User: The target is an acyl carrier protein from Alphaproteobacteria: MKPFFFEVVGAISQVLQLAEPPNWTEATRLEADLGMDSGLMLELIMQIEETIPRVVIDQATLSYDQFETVGSVCDFVCASQKQEAVA

The starting design is a 63-residue minibinder: MSERARKMVAFIQRYRTSAGYQEFFKHFLAELEADPNVLEDEYDWVSLAVLRRVVGDYDAANA

Co-folded model of the target and the binder:
């Protein structure tokens, strides 16, 4: 499992207002499998900032590609924590 | 205005000058402009209004 997998799954579940734990994998696609549009992806970013500690988003590297799959969102979260020196 | 709509408006305003977020804002704006039912949902039409302003201002500043 990639780091933050359960935290990311939790954030997506909150945005989608799911009542049950999902059975997603790192390969689950946000738009193609879960039907997330751009508004929901922005809400996901907000949820991640609110619920996962030490997330500092790098506006220079933020891109739509980071939100293709659950796994790519985990990578985004990991990369966002590597910027703690740039507070 | 609902809490959800207020949070989205505040978020868009906070990051209005960010190139990375502007790509997301442009996608969201295009989706809302293509939606024939956008005026039926407060969240959608409030988002549309603020996105038009913020994306428009950004494009003008970088023209």
């Amino acid at each position: 499992m990639k780091p933050f997998f359960f935290e990311v799954v939790g954030a997506i579940s909150q945005v989608l207002q799911l009542a049950e734990p999902p059975n997603w994998t790192e390969a689950t696609r946000l738009e193609a499998d879960l039907g997330m549009d751009s508004g929901l992806m922005l809400e996901l970013i907000m949820q991640i900032e609110e619920t996962i500690p030490r997330v500092v988003i790098d506006q220079a590297t933020l891109s739509y590609d980071q939100f293709e799959t659950v796994g790519s969102v985990c990578d985004f979260v990991c990369a966002s924590q590597k910027q703690e020196a740039v507070a | 205005m609902s809490e959800r709509a207020r949070k989205m408006v505040a978020f868009i305003q906070r990051y209005r000058t960010s190139a990375g977020y502007q790509e997301f804002f442009k996608h969201f704006l295009a989706e809302l402009e293509a939606d024939p039912n956008v005026l039926e949902d407060e969240y959608d039409w409030v988002s549309l209004a603020v996105l038009r302003r913020v994306v428009g201002d950004y494009d003008a500043a970088n023209a």

Where do they meet?

Model: All structures and binding outcomes here come from computational prediction, not from experiment. The site covers the target's helix from S38 to E50 and the nearby stretch from I57 to F67. Hydrophobic residues such as L42, I45, M46 and L62 lie among acidic ones, including D37, E43, E49 and E50. The binder presents mainly the first two of its three helices.

User: What does Y21F do in the binder's second helix?

Model: Predicted binding is essentially unchanged. Y21 rests against the target's I45, I57, Q59 and L62, while phenylalanine trades Q59 for L42. Nearby, the binder's R14 gains a salt bridge to target E49. The tyrosine hydroxyl seems dispensable, but the starting design remains the parent sequence.

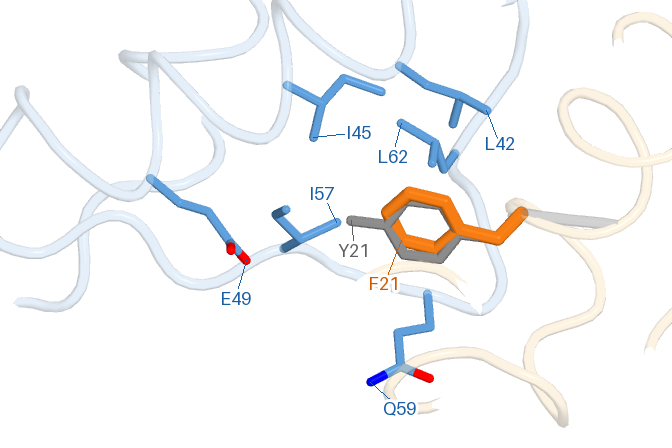
Y21F near target I45, I57, Q59 and L62, with the old side chain gray, the new one orange and target residues blue. Each close-up shows one of several predicted models, with close polar atoms joined by dashes; the discussion ignores those that don't recur across predictions.

User: What about A10R+H27R?

Model: This pair is predicted to improve binding and becomes the parent sequence. Position 10 in the first helix makes no lasting target contact either way, and R27 in the second lies against target Y64 as histidine did. The binder's K7 and F24 also pick up target M46 and M41, respectively. Added positive charge may suit the acidic target, though neither replacement can be credited separately.

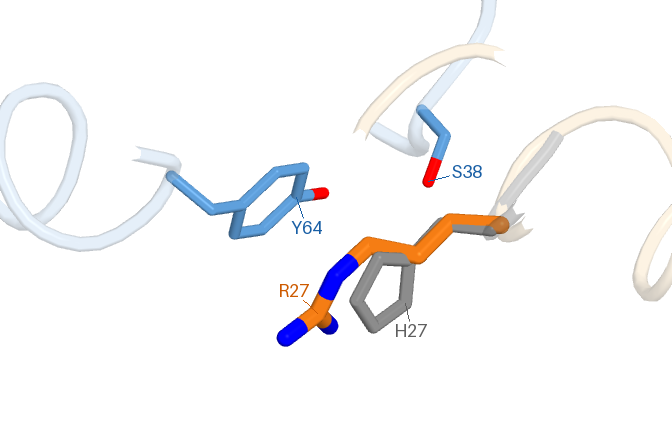
H27R beside target S38 and Y64.

User: How does Y15Q+F24W+F25N fare?

Model: Predicted binding is much weaker, so the parent sequence stays. Y15 leans on target Q59 and F25 on target L42, but their smaller, polar successors only graze those residues. W24 keeps much of F24's hydrophobic patch while losing target L62 and S63. Poorer nonpolar packing is a likely cause, with the blame impossible to divide.

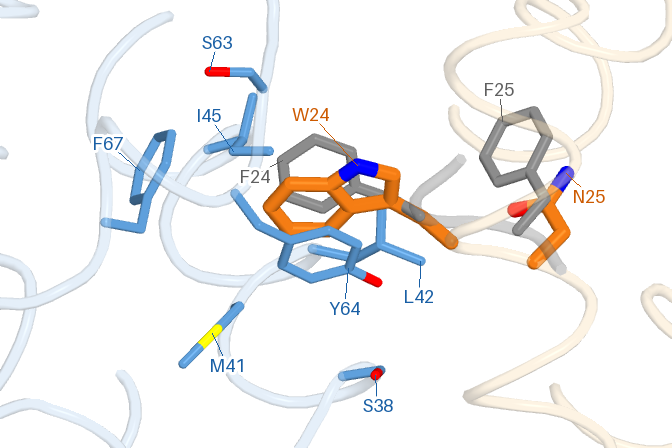
F24W and F25N with target M41, L42, I45, Y64 and F67.

User: And F24L+R27F?

Model: It is predicted to impair binding severely and is dropped. In the parent sequence, F24 nestles among target M41, L42, I45, L62, S63, Y64 and F67, with R27 also against Y64. The mutant cannot be placed reliably on the target, so its contacts are unknown. Leucine may underfill the patch, but the loss of R27 could also matter.

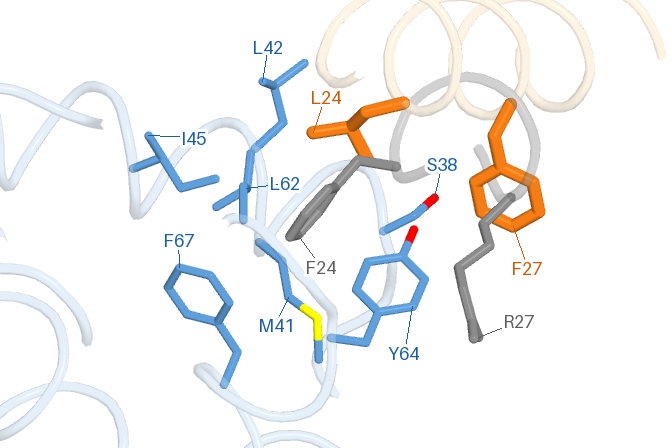
F24L and R27F with target L42, I45, L62, Y64 and F67.

User: What happens with K7R+Y21L+A61R?

Model: Predicted binding is stronger, and this mutant becomes the parent sequence. In the first helix, R7 keeps lysine's salt bridge to target E50 but leaves M46. L21 retains only target L62 from tyrosine's partners, and position 61 in the third helix stays out of contact. The binder's R14 now pairs with target E49, and its A19 forms a backbone hydrogen bond with target Q59. A smaller residue at 21 may let these settle, or the extra charge may help.

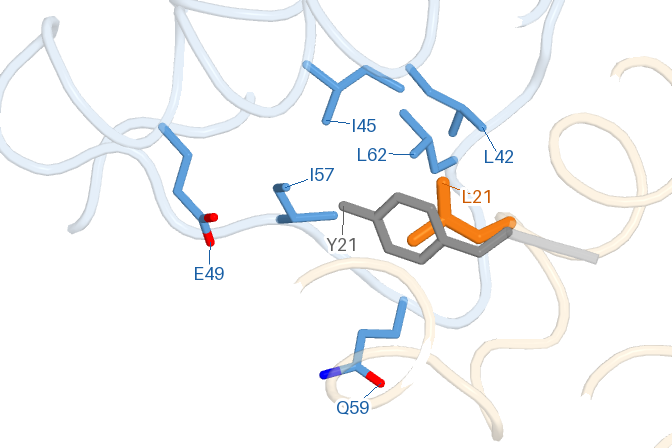
Y21L near target I45, I57, Q59 and L62.

User: What does I12L+N37D+A49E do to the binder?

Model: These replacements are predicted to impair binding and are not kept. They sit in the first helix, a loop and the third helix, none in regular contact with the target before or after. The binder's Y15 gains contact with target E49, which doesn't explain a loss. The added acids might repel the target, or L12 might alter the binder's own packing.

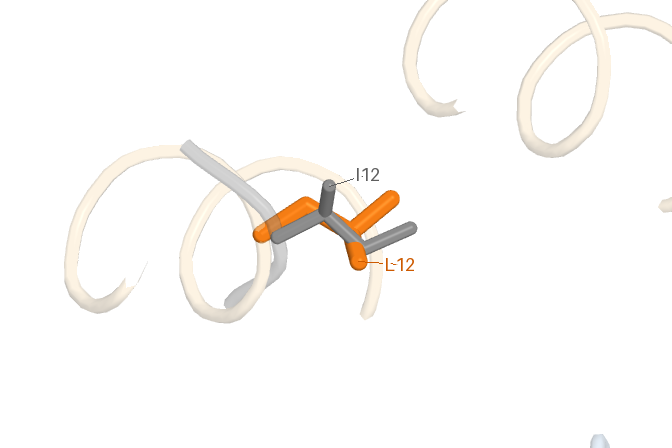
I12L, with no target residue close enough to be drawn.

User: What about E3R?

Model: This replacement is predicted to improve binding and joins the parent sequence. Neither side chain, near the start of the first helix, holds a contact with the target, although the binder's R7 regains target M46. Swapping a negative charge for a positive one plausibly increases long-range attraction to the acidic surface.

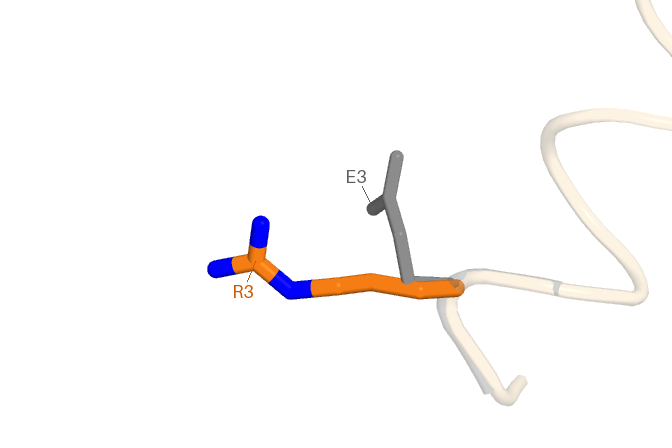
E3R, with no target residue near enough to show.

User: How does I12L+A19P compare?

Model: Predicted binding is far weaker, and the mutant is set aside. Position 12 still has no target partner. At the start of the second helix, A19 bonds to the backbone of target Q59, whereas proline, which has no backbone NH to donate, only brushes Q59 and A60. The binder's S18 also loses its bond to that backbone. These losses may contribute, but so may I12L.

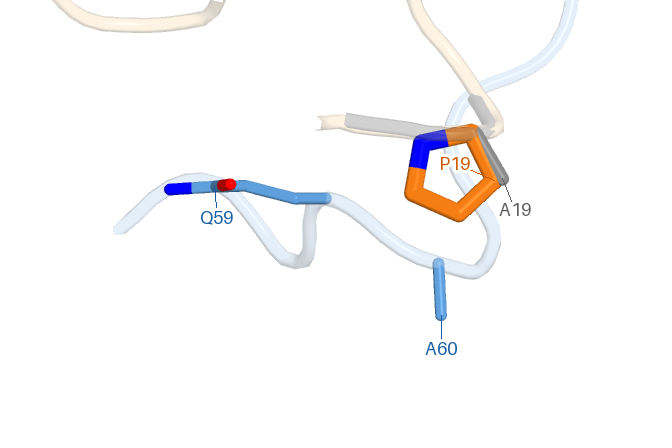
A19P beside target Q59 and A60.

User: And A5L+A19P+W45R?

Model: Predicted binding stays about level, leaving the parent sequence in place. P19 gives up the backbone bond and rests on target A60. The binder's S18 shifts its hydrogen bond from the backbone of target Q59 to the side chain, and its E23 meets target Y64. Positions 5 and 45, in the first and third helices, make no stable target contact. The new contacts or added charge might offset the lost bond.

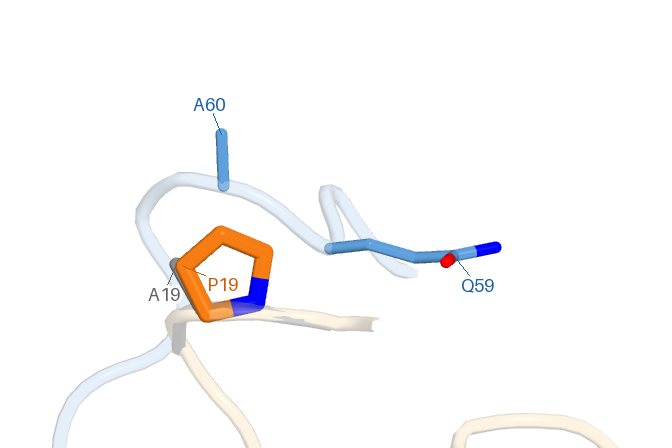
A19P with target Q59 and A60.

User: What comes of I12L+A19P+R53E?

Model: A large loss of binding is predicted, so nothing carries forward. P19 again exchanges the bond with target Q59 for contact with A60, while positions 12 and 53 stay clear of the target. R53E makes the third helix more negative, which could be unfavorable, but I12L+A19P fares poorly without it.

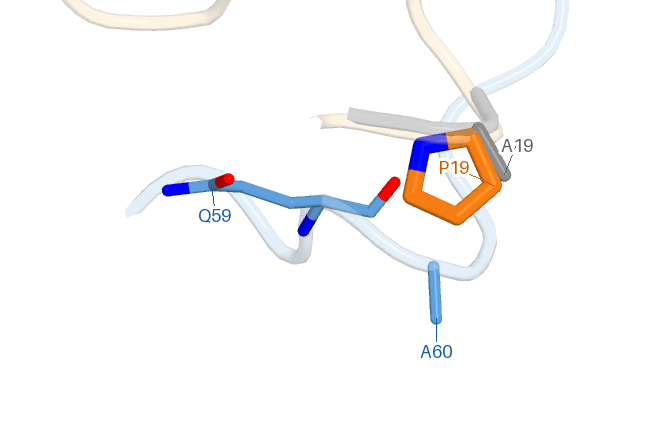
A19P next to target Q59 and A60.

User: What about A19P+L39E?

Model: There is no clear change in predicted binding, and the parent sequence stands. P19 sits against target A60 without the Q59 bond, and loop position 39 has no persistent target partner as either residue. The contacts don't explain why proline is tolerated here.

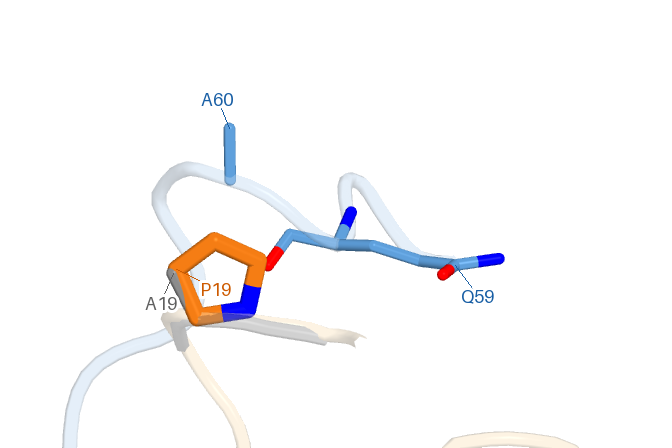
A19P alongside target Q59 and A60.

User: How does R14K+G20Q+R27H do?

Model: Predicted binding is weaker, so it is not adopted. K14 preserves the salt bridge to target E49, and H27 still meets target Y64. G20 bonds to the backbone of target Q59, whereas Q20 bonds to the backbone at D58, A60 and L62 and lies against T61 and L62. Meanwhile, the binder's Y15 and S18 lose their hold on Q59. The new bonds may not repay that rearrangement, and H27 also removes positive charge.

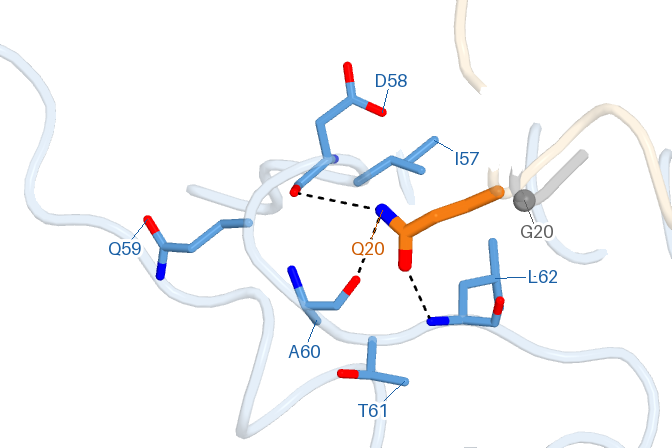
G20Q by the target segment from I57 to L62.

User: And F11I+F24Y?

Model: The pair is predicted to impair binding greatly and is discarded. In the first helix, F11 covers target I45 and M46, while isoleucine meets L42, E43 and M46. Y24 touches target M41, L42 and Y64 but loses I45, L62, S63 and F67. The binder's Y15 and S18 also lose contacts with target Q59. The hydroxyl may fit poorly in this nonpolar patch, or the smaller I11 may shift the helix.

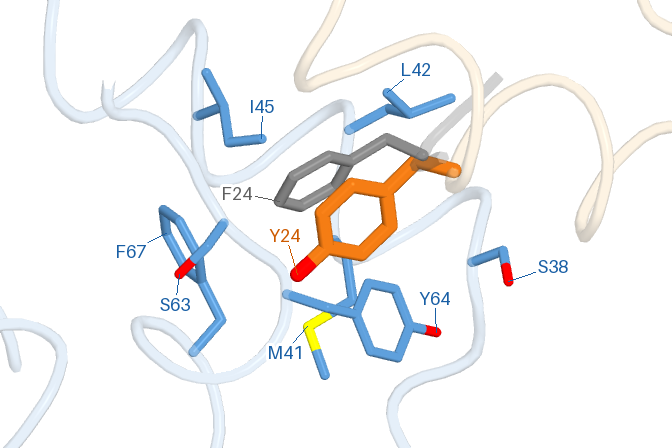
F24Y with target M41, L42, I45, Y64 and F67.

User: What does A19P do alone?

Model: Predicted binding is much weaker, and A19 stays. Proline replaces the backbone bond to target Q59 with contact at A60, and the binder's F24 gains target M41. This isolates a cost of proline, perhaps from the missing bond. Yet A5L+A19P+W45R and A19P+L39E lose that bond with little effect, so either their other replacements compensate or the predictions vary at this position.

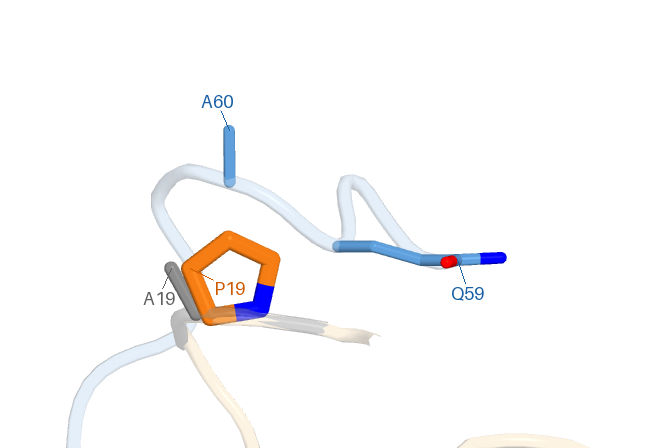
A19P on its own, near target Q59 and A60.

User: What about R14I+F25M?

Model: Predicted binding falls sharply, and the parent sequence is retained. Uncharged isoleucine cannot keep R14's salt bridge to target E49, and M25 hardly reaches target L42, which F25 lies against. The binder's R7 also loses target M46, and its A19 loses the bond to target Q59. Either replacement could be responsible.

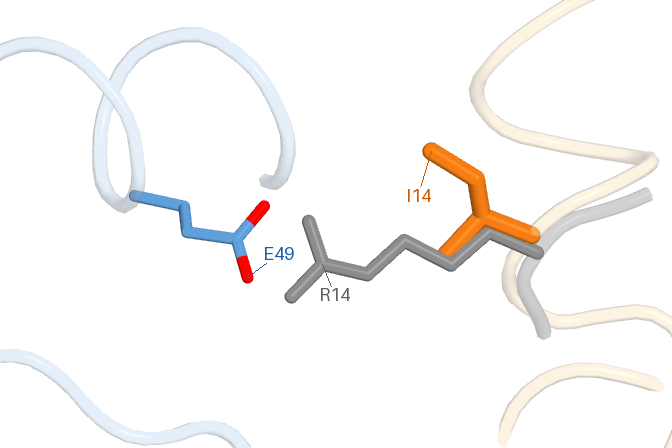
R14I near target E49.

User: And A30E?

Model: Predicted binding is about the same, so the replacement is not kept. Position 30 in the second helix has no sustained target contact as alanine or glutamate. Evidently an added acid is not always costly.

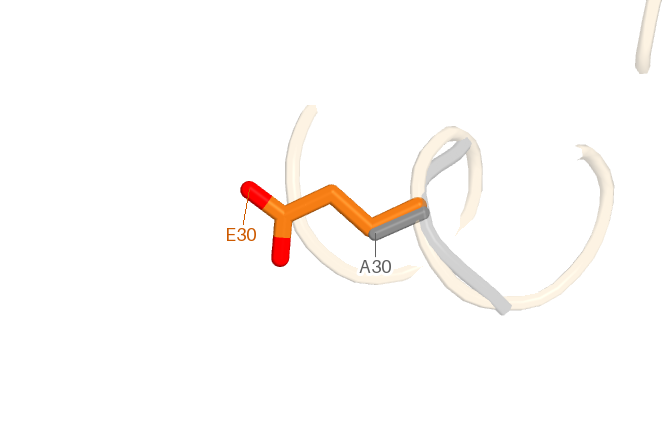
A30E, with no target residue close enough to appear.

User: Which design comes out best overall?

Model: The one carrying E3R+K7R+A10R+Y21L+H27R+A61R, with a confidently modelled interface and much stronger predicted binding than the starting design: MSRRARRMVRFIQRYRTSAGLQEFFKRFLAELEADPNVLEDEYDWVSLAVLRRVVGDYDARNA

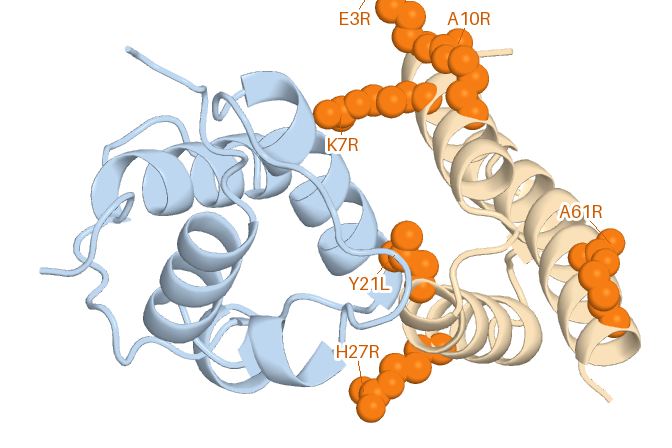
The final complex, with the target pale blue, the binder pale orange and side chains that differ from the start as orange spheres.

User: What does this target want from a binder?

Model: The predictions favor a hydrophobic center. The binder's F24 sits among target L42, I45, L62, Y64 and F67, flanked by F11 on I45 and M46, M8 on L42 and M46, and F25 and F28 on L42. Every mutant replacing F11, F24 or F25 has much weaker predicted binding, though each carries other replacements too. Position 21 needs no aromatic ring, as leucine serves against target L62.

Around that center, they favor positive side chains: binder R4, R7 and R14 pair with target E43, E50 and E49, respectively, and R27 lies on target Y64. Arginine away from the contacts also appears helpful, most clearly at position 3. The binder's Y15, S18, A19 and G20 hold target Q59, largely through bonds to its backbone, which seems to suit small residues at 18 to 20.

The predictions argue against replacing the central phenylalanines, removing the charge at 14 or putting proline at 19, although some combinations tolerate that proline. A larger residue at 20, leucine at 12 and extra acids merit caution, but the first two appear only alongside other replacements, and glutamate at 30 makes little difference.